Changing a minibinder against an RNA polymerase alpha domain protein

The target was an RNA polymerase alpha subunit C-terminal domain-containing protein from Paenibacillus.

Target sequence: MNQNVSLKFLFPVPKVFYSFPIHFLRIASSNTSNKGISRILNSLLENEYMTIDDVVNSTMKELTQNRNFGKKGLLILLNLLETISHKPELILETKTLEQGLRDEIELIIQEPLIKEQLLELGINI

Starting minibinder sequence: SSEFRRLRAELIRDPSFRRAADRIARELLRRRRRRGEVSPEDAAEEYVYLFFAAFDFMVELYAASQ

Structure prediction before any mutation:
């Protein structure tokens, strides 16, 4: 695979996802508890790759030149990109809500600034 | 429901809905971290989980408000 080609030409990720933080790529993993994936995504963030757009506009060569991101990390990243390119609906799928999380959200949305923001969106609470 | 799924797909593209979900998720994360429930190294992954939870809850509320 060409090390000098931008990843967006190799992995046709829908452009609507480009503004998402790179950690959204984790939903493309078959193993959501894999610390290796979290470490790789955190390394990219530390090297100023903040969004999916930042990553797909890079090349394989550029990515492996970053501190704490090598060939193994690149392979993990490429697998995530390939998966989301084939199954973009994964970003939109909901994980099961943990018990009590809805109660936590209900408390937070009653805070004045958040409540006002939701009302401006047409959400009546 | 099919209406929920349709709205969800539409609203994830709305920057204002994403910003509100982000704000709620950040506050959830801050509170969970203060309670010792989330380590620093797990914070980014927890944020993603909380973002989708908040976003889906907002879509549910939005649908009920129409």
């Amino acid at each position: 695979m060409n090390q000098n080609v931008s990843l967006k030409f190799l992995f046709p990720v829908p452009k609507v996802f480009y503004s998402f933080p790179i950690h959204f790529l984790r939903i493309a993993s078959s193993n959501t508890s894999n610390k290796g994936i979290s470490r790789i995504l955190n390394s990219l963030l530390e090297n100023e790759y903040m969004t999916i757009d930042d990553v797909v506009n890079s090349t394989m060569k550029e990515l492996t030149q970053n501190r704490n991101f090598g060939k193994k990390g690149l392979l993990i990243l490429l697998n995530l990109l390939e998966t989301i390119s084939h199954k973009p609906e994964l970003i939109l799928e909901t994980k099961t809500l943990e018990q009590g999380l809805r109660d936590e959200i209900e408390l937070i949305i009653q805070e004045p600034l958040i409540k006002e923001q939701l009302l401006e969106l047409g959400i009546n609470i | 429901s099919s209406e929920f799924r349709r709205l969800r797909a539409e609203l994830i593209r709305d920057p204002s809905f994403r910003r509100a979900a982000d704000r709620i998720a950040r506050e959830l994360l801050r509170r969970r971290r203060r309670r010792g429930e989330v380590s620093p190294e797990d914070a980014a992954e927890e944020y993603v989980y909380l973002f989708f939870a908040a976003f889906d809850f907002m879509v549910e509320l939005y649908a009920a408000s129409q």

Every structure and binding outcome here came from a computed prediction rather than a measurement.

The first mutant made two changes to the starting binder, our initial reference: Arg23→Asn in helix 2 and Phe57→Asp in helix 3. Arg23 had touched the target's Ile114 and hydrogen-bonded to its Gln117, while Phe57 lay against target Arg102, Ile105 and Glu106. The pair was predicted to be neutral and was not kept. Asn23 retained the hydrogen bond, and Asp57 formed a salt bridge with Arg102, which may have offset losing the ring and placing a negative charge near Glu106.

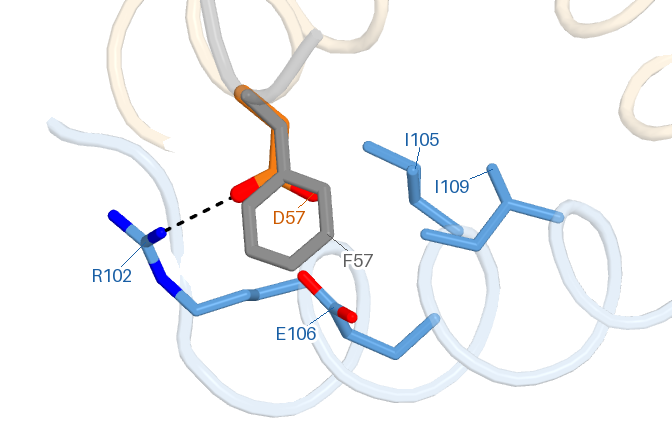
Phe57→Asp beside target Arg102, Ile105 and Glu106, with the old side chain in gray, the new one in orange and target residues in blue. In every panel, a dashed line is a polar contact in that particular model; the text counts only contacts that most of the models share.

Next came Val48→Glu and Tyr49→Glu in helix 3. The valine had rested on target His23 and Phe24, and the tyrosine had met target Leu101 and hydrogen-bonded to Glu98. Computed binding stayed about level, and the reference stood. Glu49 had no stable partner, but Glu48 paired with target Arg26, so a new charge attraction possibly made up for the lost packing.

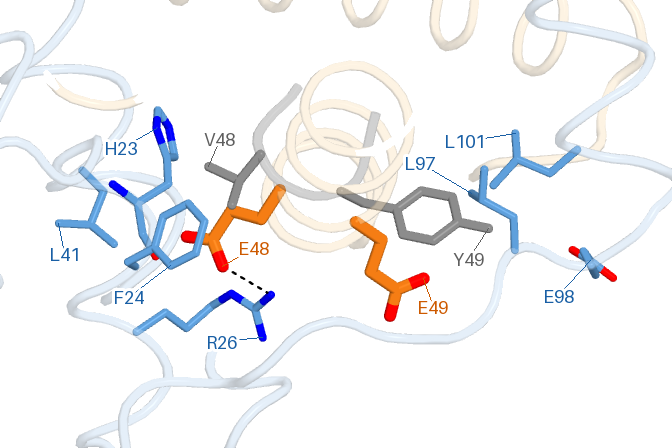
Val48→Glu and Tyr49→Glu with target His23, Phe24, Arg26, Glu98 and Leu101.

Phe17→Lys replaced a helix 2 ring that contacted the target's Leu121 and Ile123. This mutant ranked about the same and was set aside. Lys17 still reached Leu121, suggesting that the hydrocarbon stretch of a lysine could do part of the ring's job.

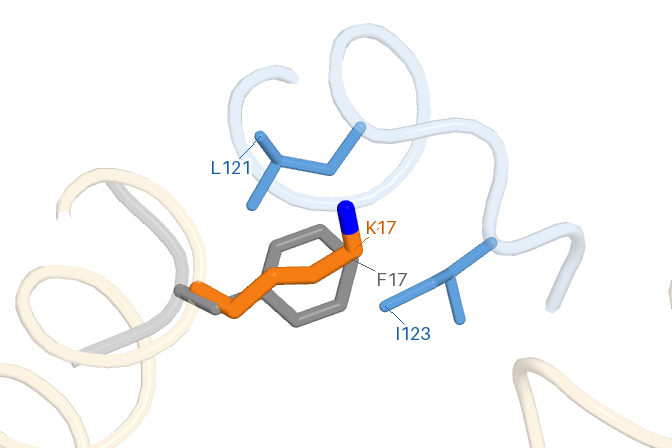
Phe17→Lys next to target Leu121 and Ile123.

Glu27→Ala and Arg35→Gln removed charges from helix 2. Glu27 had leaned on target Ile108, close to the like charge of Glu111, and Arg35 had formed a salt bridge with target Glu104. The result was a large predicted gain, and this mutant became the reference. Ala27 still touched Ile108, whereas Gln35 made no lasting contact. Relief of the repulsion from Glu111 is a plausible cause, although neither change was tested alone.

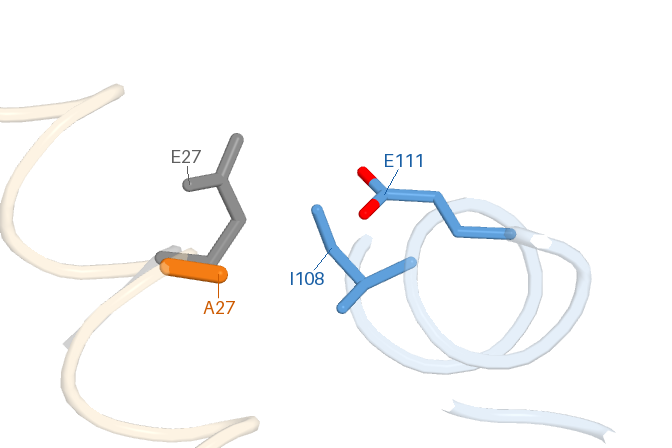
Glu27→Ala with target Ile108 and Glu111.

On that background, Arg8→Glu in helix 1 was combined with Arg18→Thr in helix 2. Arg8 had lain against target Leu92 and hydrogen-bonded to its backbone. Arg18 had touched target Phe20 and hydrogen-bonded to Ser19 and the backbone of Val16. The mutant ranked worse and was dropped. Glu8 and Thr18 touched Leu92 and Val16, respectively, without those hydrogen bonds. Losing either arginine's charge or polar contacts could have been responsible.

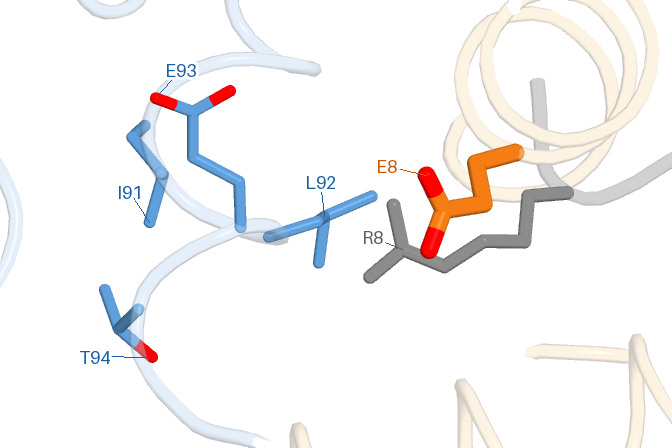
Arg8→Glu near target Leu92, Glu93 and Thr94.

Ala27→Leu and Ala53→His enlarged small binder residues that sat against target Ile108 and Leu101, respectively. Computed binding went down sharply, so both alanines stayed. Leu27 reached additionally to target Ile114, and His53, in helix 3, to target Leu97. The added contacts do not explain the loss, though a bulky, polar histidine may fit poorly between leucines.

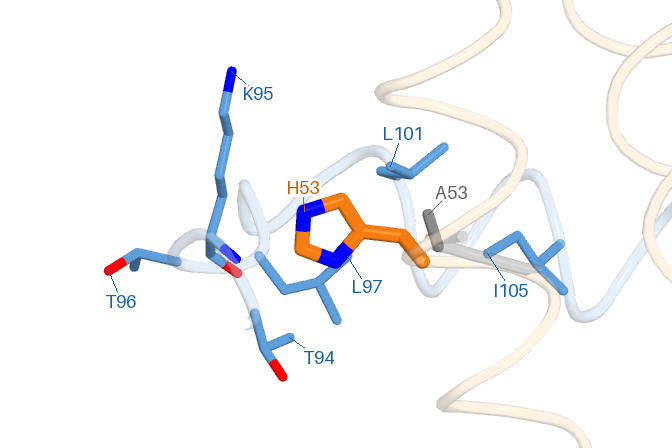
Ala53→His among target Thr94, Leu97, Leu101 and Ile105.

Another mutant joined Arg18→Gln to Phe57→Ile. In the reference, Arg18 engaged target Val16, Ser19 and Phe20, and Phe57 spanned target Leu97, Arg102, Ile105 and Glu106. Together the changes were predicted to weaken binding and were discarded. Gln18 held only Phe20, and Ile57 no longer reached Glu106. Both replacements have a shorter reach, and either might account for the decline.

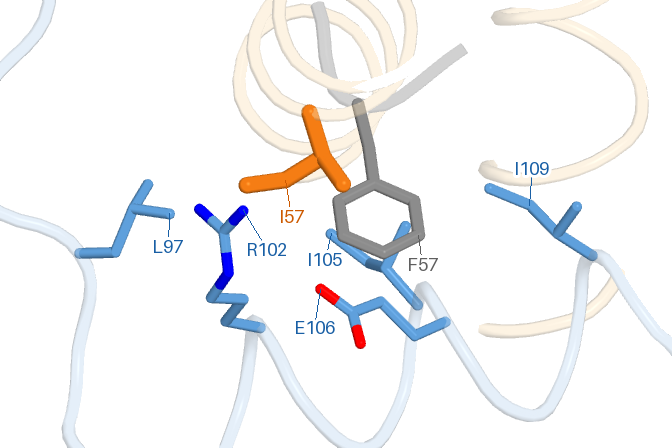
Phe57→Ile with target Leu97, Arg102, Ile105 and Glu106.

Ala44→Gly removed a helix 3 methyl group that rested on the target's His23. The mutant ranked far worse, leaving the reference unchanged. Gly44 only grazed the histidine. Besides giving up that close fit, glycine probably made the helix less stable, since its flexible backbone is costly to hold in one shape.

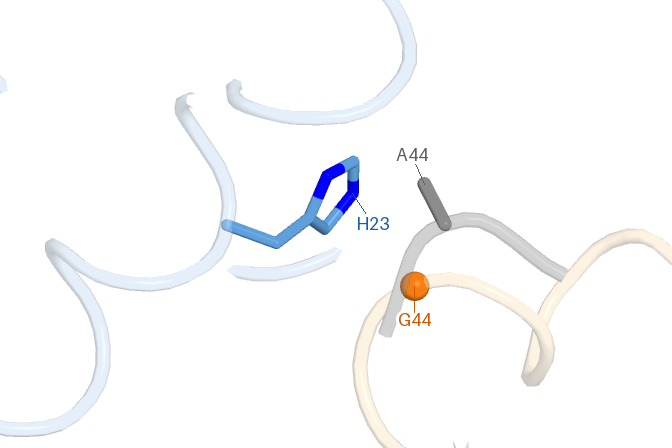
Ala44→Gly opposite target His23.

Arg31→Lys in helix 2 came with Leu50→Thr in helix 3. Both original residues merely brushed the target, Arg31 at Glu104 and Leu107, and Leu50 at Leu101. A large predicted loss followed, and neither change was retained. The new side chains had no steady partners, and the binder's Leu28 slipped off target Ile108. Such faint original contacts explain little, but threonine's low helix preference may have mattered.

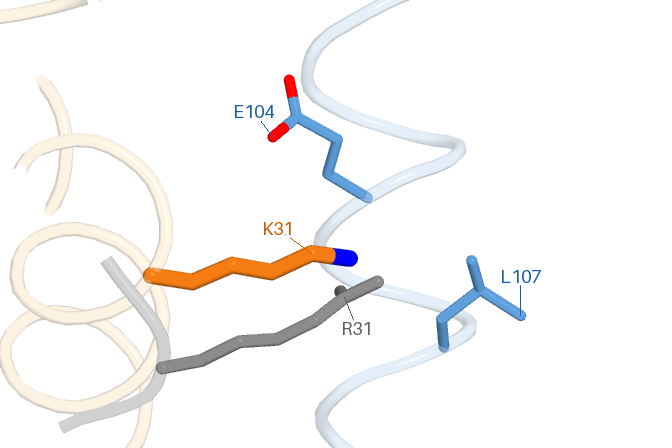
Arg31→Lys beside target Glu104 and Leu107.

Arg8→Glu was then tried alone, reversing the charge of the residue that hydrogen-bonded to the backbone of target Leu92. It was predicted to be strongly deleterious and was rejected. Glu8 made only glancing contact with target Leu92 and Thr94. A carboxylate is likely unwelcome beside backbone carbonyls and the target's acidic Glu93.

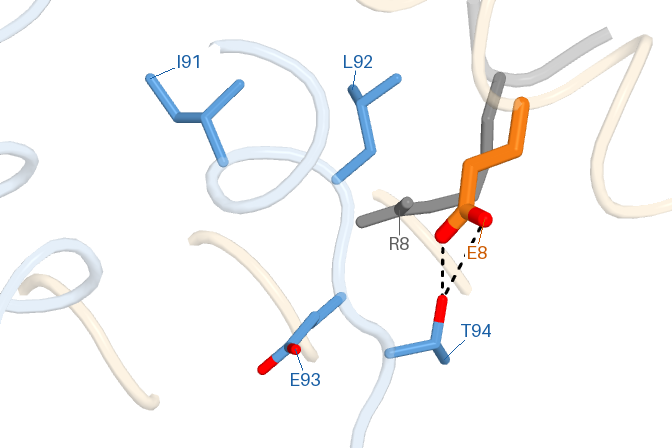
Arg8→Glu with target Ile91, Leu92, Glu93 and Thr94.

Near the end of helix 3, Tyr62→His altered a ring that lay on Ile123 in the target's terminal loop. Computed binding fell steeply, and the tyrosine was kept. His62 found no consistent contact, presumably because its smaller, more polar ring was a poor cover for the isoleucine.

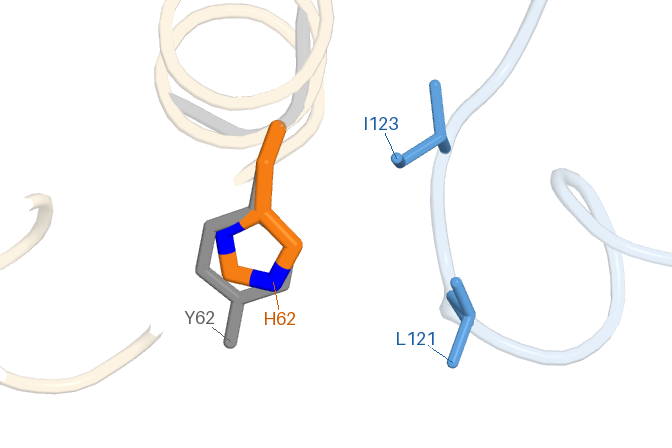
Tyr62→His near target Leu121 and Ile123, with the old binder overlaid on the new pose.

Phe57→Leu changed only the binder ring lying across target Leu97, Arg102, Ile105 and Glu106. This mutant ranked worse and was not adopted. Like isoleucine, leucine lost Glu106 while keeping the other partners. Phenylalanine's breadth therefore seemed useful, and the aliphatic replacements offered no salt bridge of the kind that may have compensated in the earlier aspartate mutant.

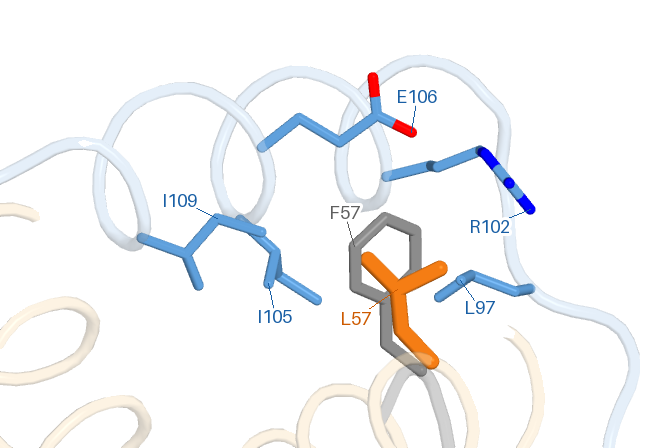
Phe57→Leu against target Leu97, Arg102, Ile105 and Glu106.

Arg19→Ser in helix 2 was paired with Phe51→Glu in helix 3. Arg19 had scarcely reached target Gln117, while Phe51 sat against target Phe24. The combination gave a predicted loss and went no further. Ser19 gained a hydrogen bond to Gln117, but Glu51 left Phe24 and only skimmed target Pro21. Putting a charge on an aromatic patch probably cost more than the new bond returned.

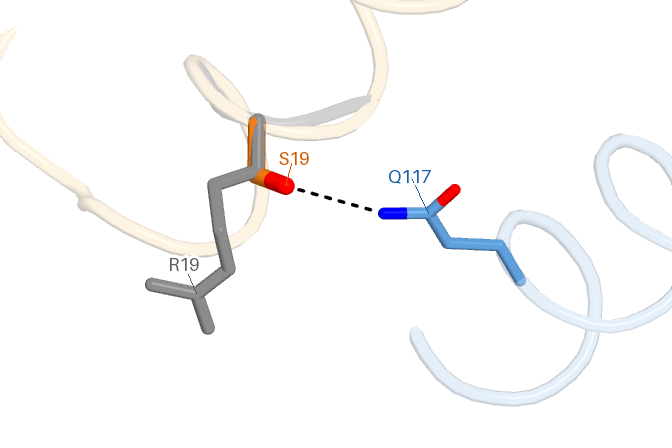
Arg19→Ser with target Gln117, the old binder superimposed on the new pose.

Arg8→Leu put a hydrophobic side chain where arginine had both touched target Leu92 and bonded to its backbone. The change was predicted to weaken binding greatly, and the reference held. Leu8 still met Leu92 but offered neither a hydrogen bond nor a charge, which suggested that packing alone was insufficient here.

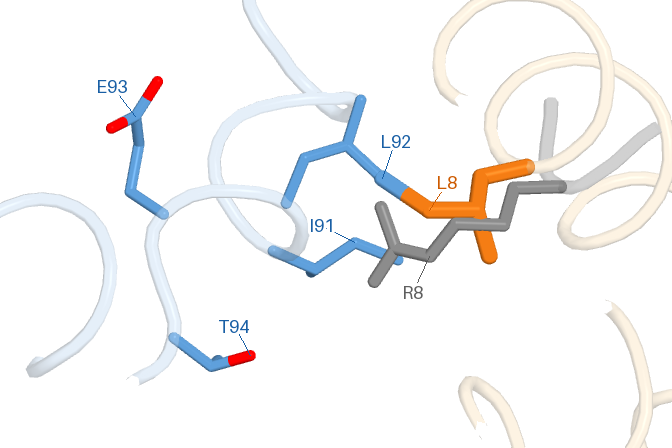
Arg8→Leu beside target Leu92, Glu93 and Thr94.

In helix 2, Arg32→Ile replaced a salt-bridge partner of the target's Glu104. The mutant ranked far below the reference and was abandoned. Ile32 made no persistent contact with the target. The broken charge pair is the simplest explanation, especially as the binder had already given up Arg35, an earlier partner of the same glutamate.

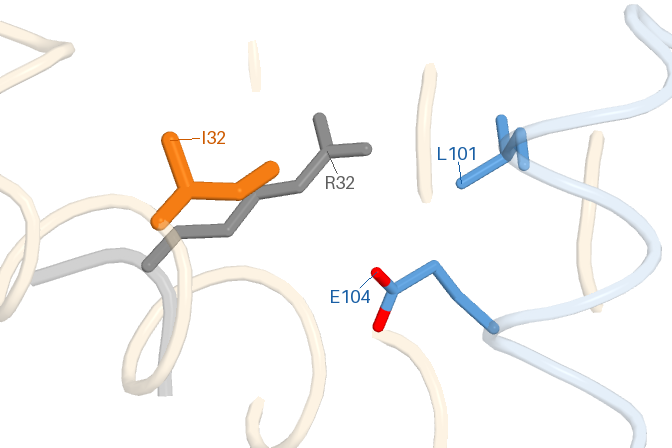
Arg32→Ile with target Leu101 and Glu104.

Glu45→Asp shortened a helix 3 acid that formed a salt bridge with target Arg26 and a hydrogen bond with target Ser38. Computed binding went up, making this mutant the new reference. Asp45 preserved both interactions, and the binder's Phe51 gained contact with target Phe20. The shorter side chain may have held the same partners with less flexibility to lose, or let the helix settle more snugly.

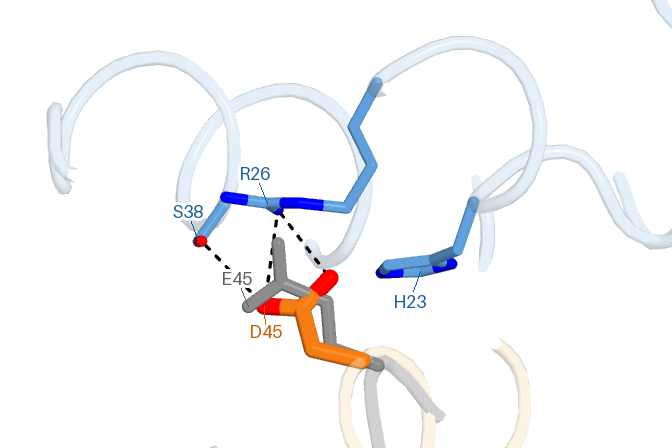
Glu45→Asp among target His23, Arg26 and Ser38.

Phe51→Glu and Glu60→Asp followed, both in helix 3. Phe51 now lay against target Phe20 and Phe24, and Glu60 paired with target Arg102. The changes were predicted to be highly deleterious and were left behind. Asp60 kept the salt bridge, but Glu51 lost hold of the target, and the binder shifted, with its Arg8 and Ala9 leaving target Leu92. Removing the ring was the likelier cause, though Phe51→Glu was never tested alone.

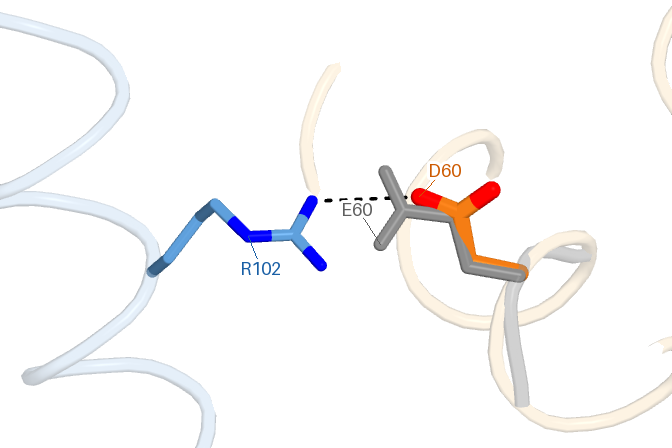
Glu60→Asp beside target Arg102, with the old binder overlaid on the new pose.

Arg8→Lys was combined with Arg23→Gln. Arg8 had contacted target Leu92 and hydrogen-bonded to its backbone and to Thr94, while Arg23 touched target Ile114 and bonded to Gln117. This mutant ranked better and became the reference. Lys8 stayed on Leu92 without the hydrogen bonds, Gln23 only brushed its neighbors, and the binder's Arg5 came to rest on Leu92 too. These contacts do not clearly explain the predicted gain or assign it to either change. Set beside the glutamate and leucine mutants, however, the result suggested that positive charge mattered more at position 8 than arginine's hydrogen bonds.

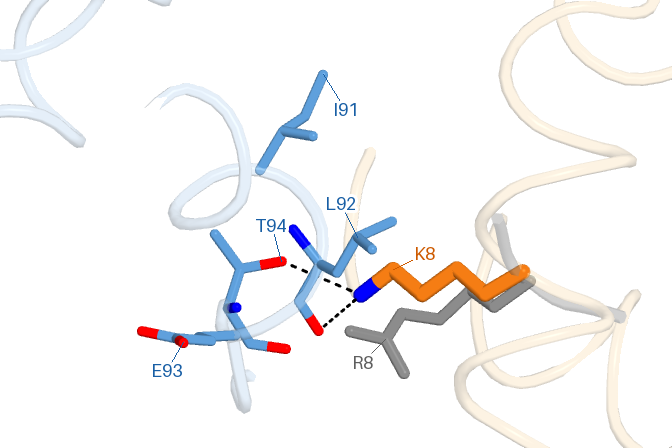
Arg8→Lys with target Ile91, Leu92, Glu93 and Thr94.

That mutant was the best design overall, carrying Arg8→Lys, Arg23→Gln, Glu27→Ala, Arg35→Gln and Glu45→Asp. It ranked far better than the starting binder, and its interface was predicted with confidence.

Final sequence: SSEFRRLKAELIRDPSFRRAADQIARALLRRRRRQGEVSPEDAADEYVYLFFAAFDFMVELYAASQ

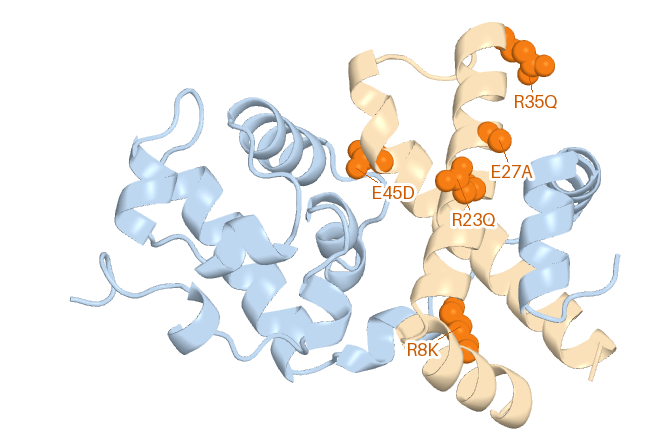
The final complex, with the target in pale blue, the binder in pale orange and side chains that differ from the start as orange spheres.

Against this target, the predictions favored a hydrophobic binding face with large rings in particular places: binder Phe51 on target Phe20 and Phe24, Phe57 across the target's Leu97, Arg102, Ile105 and Glu106, and Tyr62 on target Ile123. The binder's Ile24, Leu28, Phe52 and Met58 also lined the interface but were never varied. Alanine suited binder position 44, against target His23, and appeared to suit positions 27 and 53. Binder positions 17, 48 and 49 were more forgiving.

Around that face, the predictions favored complementary charges: lysine or arginine at binder position 8 near target Leu92 and Glu93, arginine at 32 facing target Glu104, and an acid at 45, preferably aspartate, for target Arg26 and Ser38. They disfavored glutamate or leucine at 8, isoleucine at 32, glycine at 44, aliphatic substitutes at 57 and histidine at 62. With less certainty, because the evidence came from paired changes, they also argued against an acid at 27 beside target Glu111, an acid at 51, and enlarging the alanines at 27 and 53 together.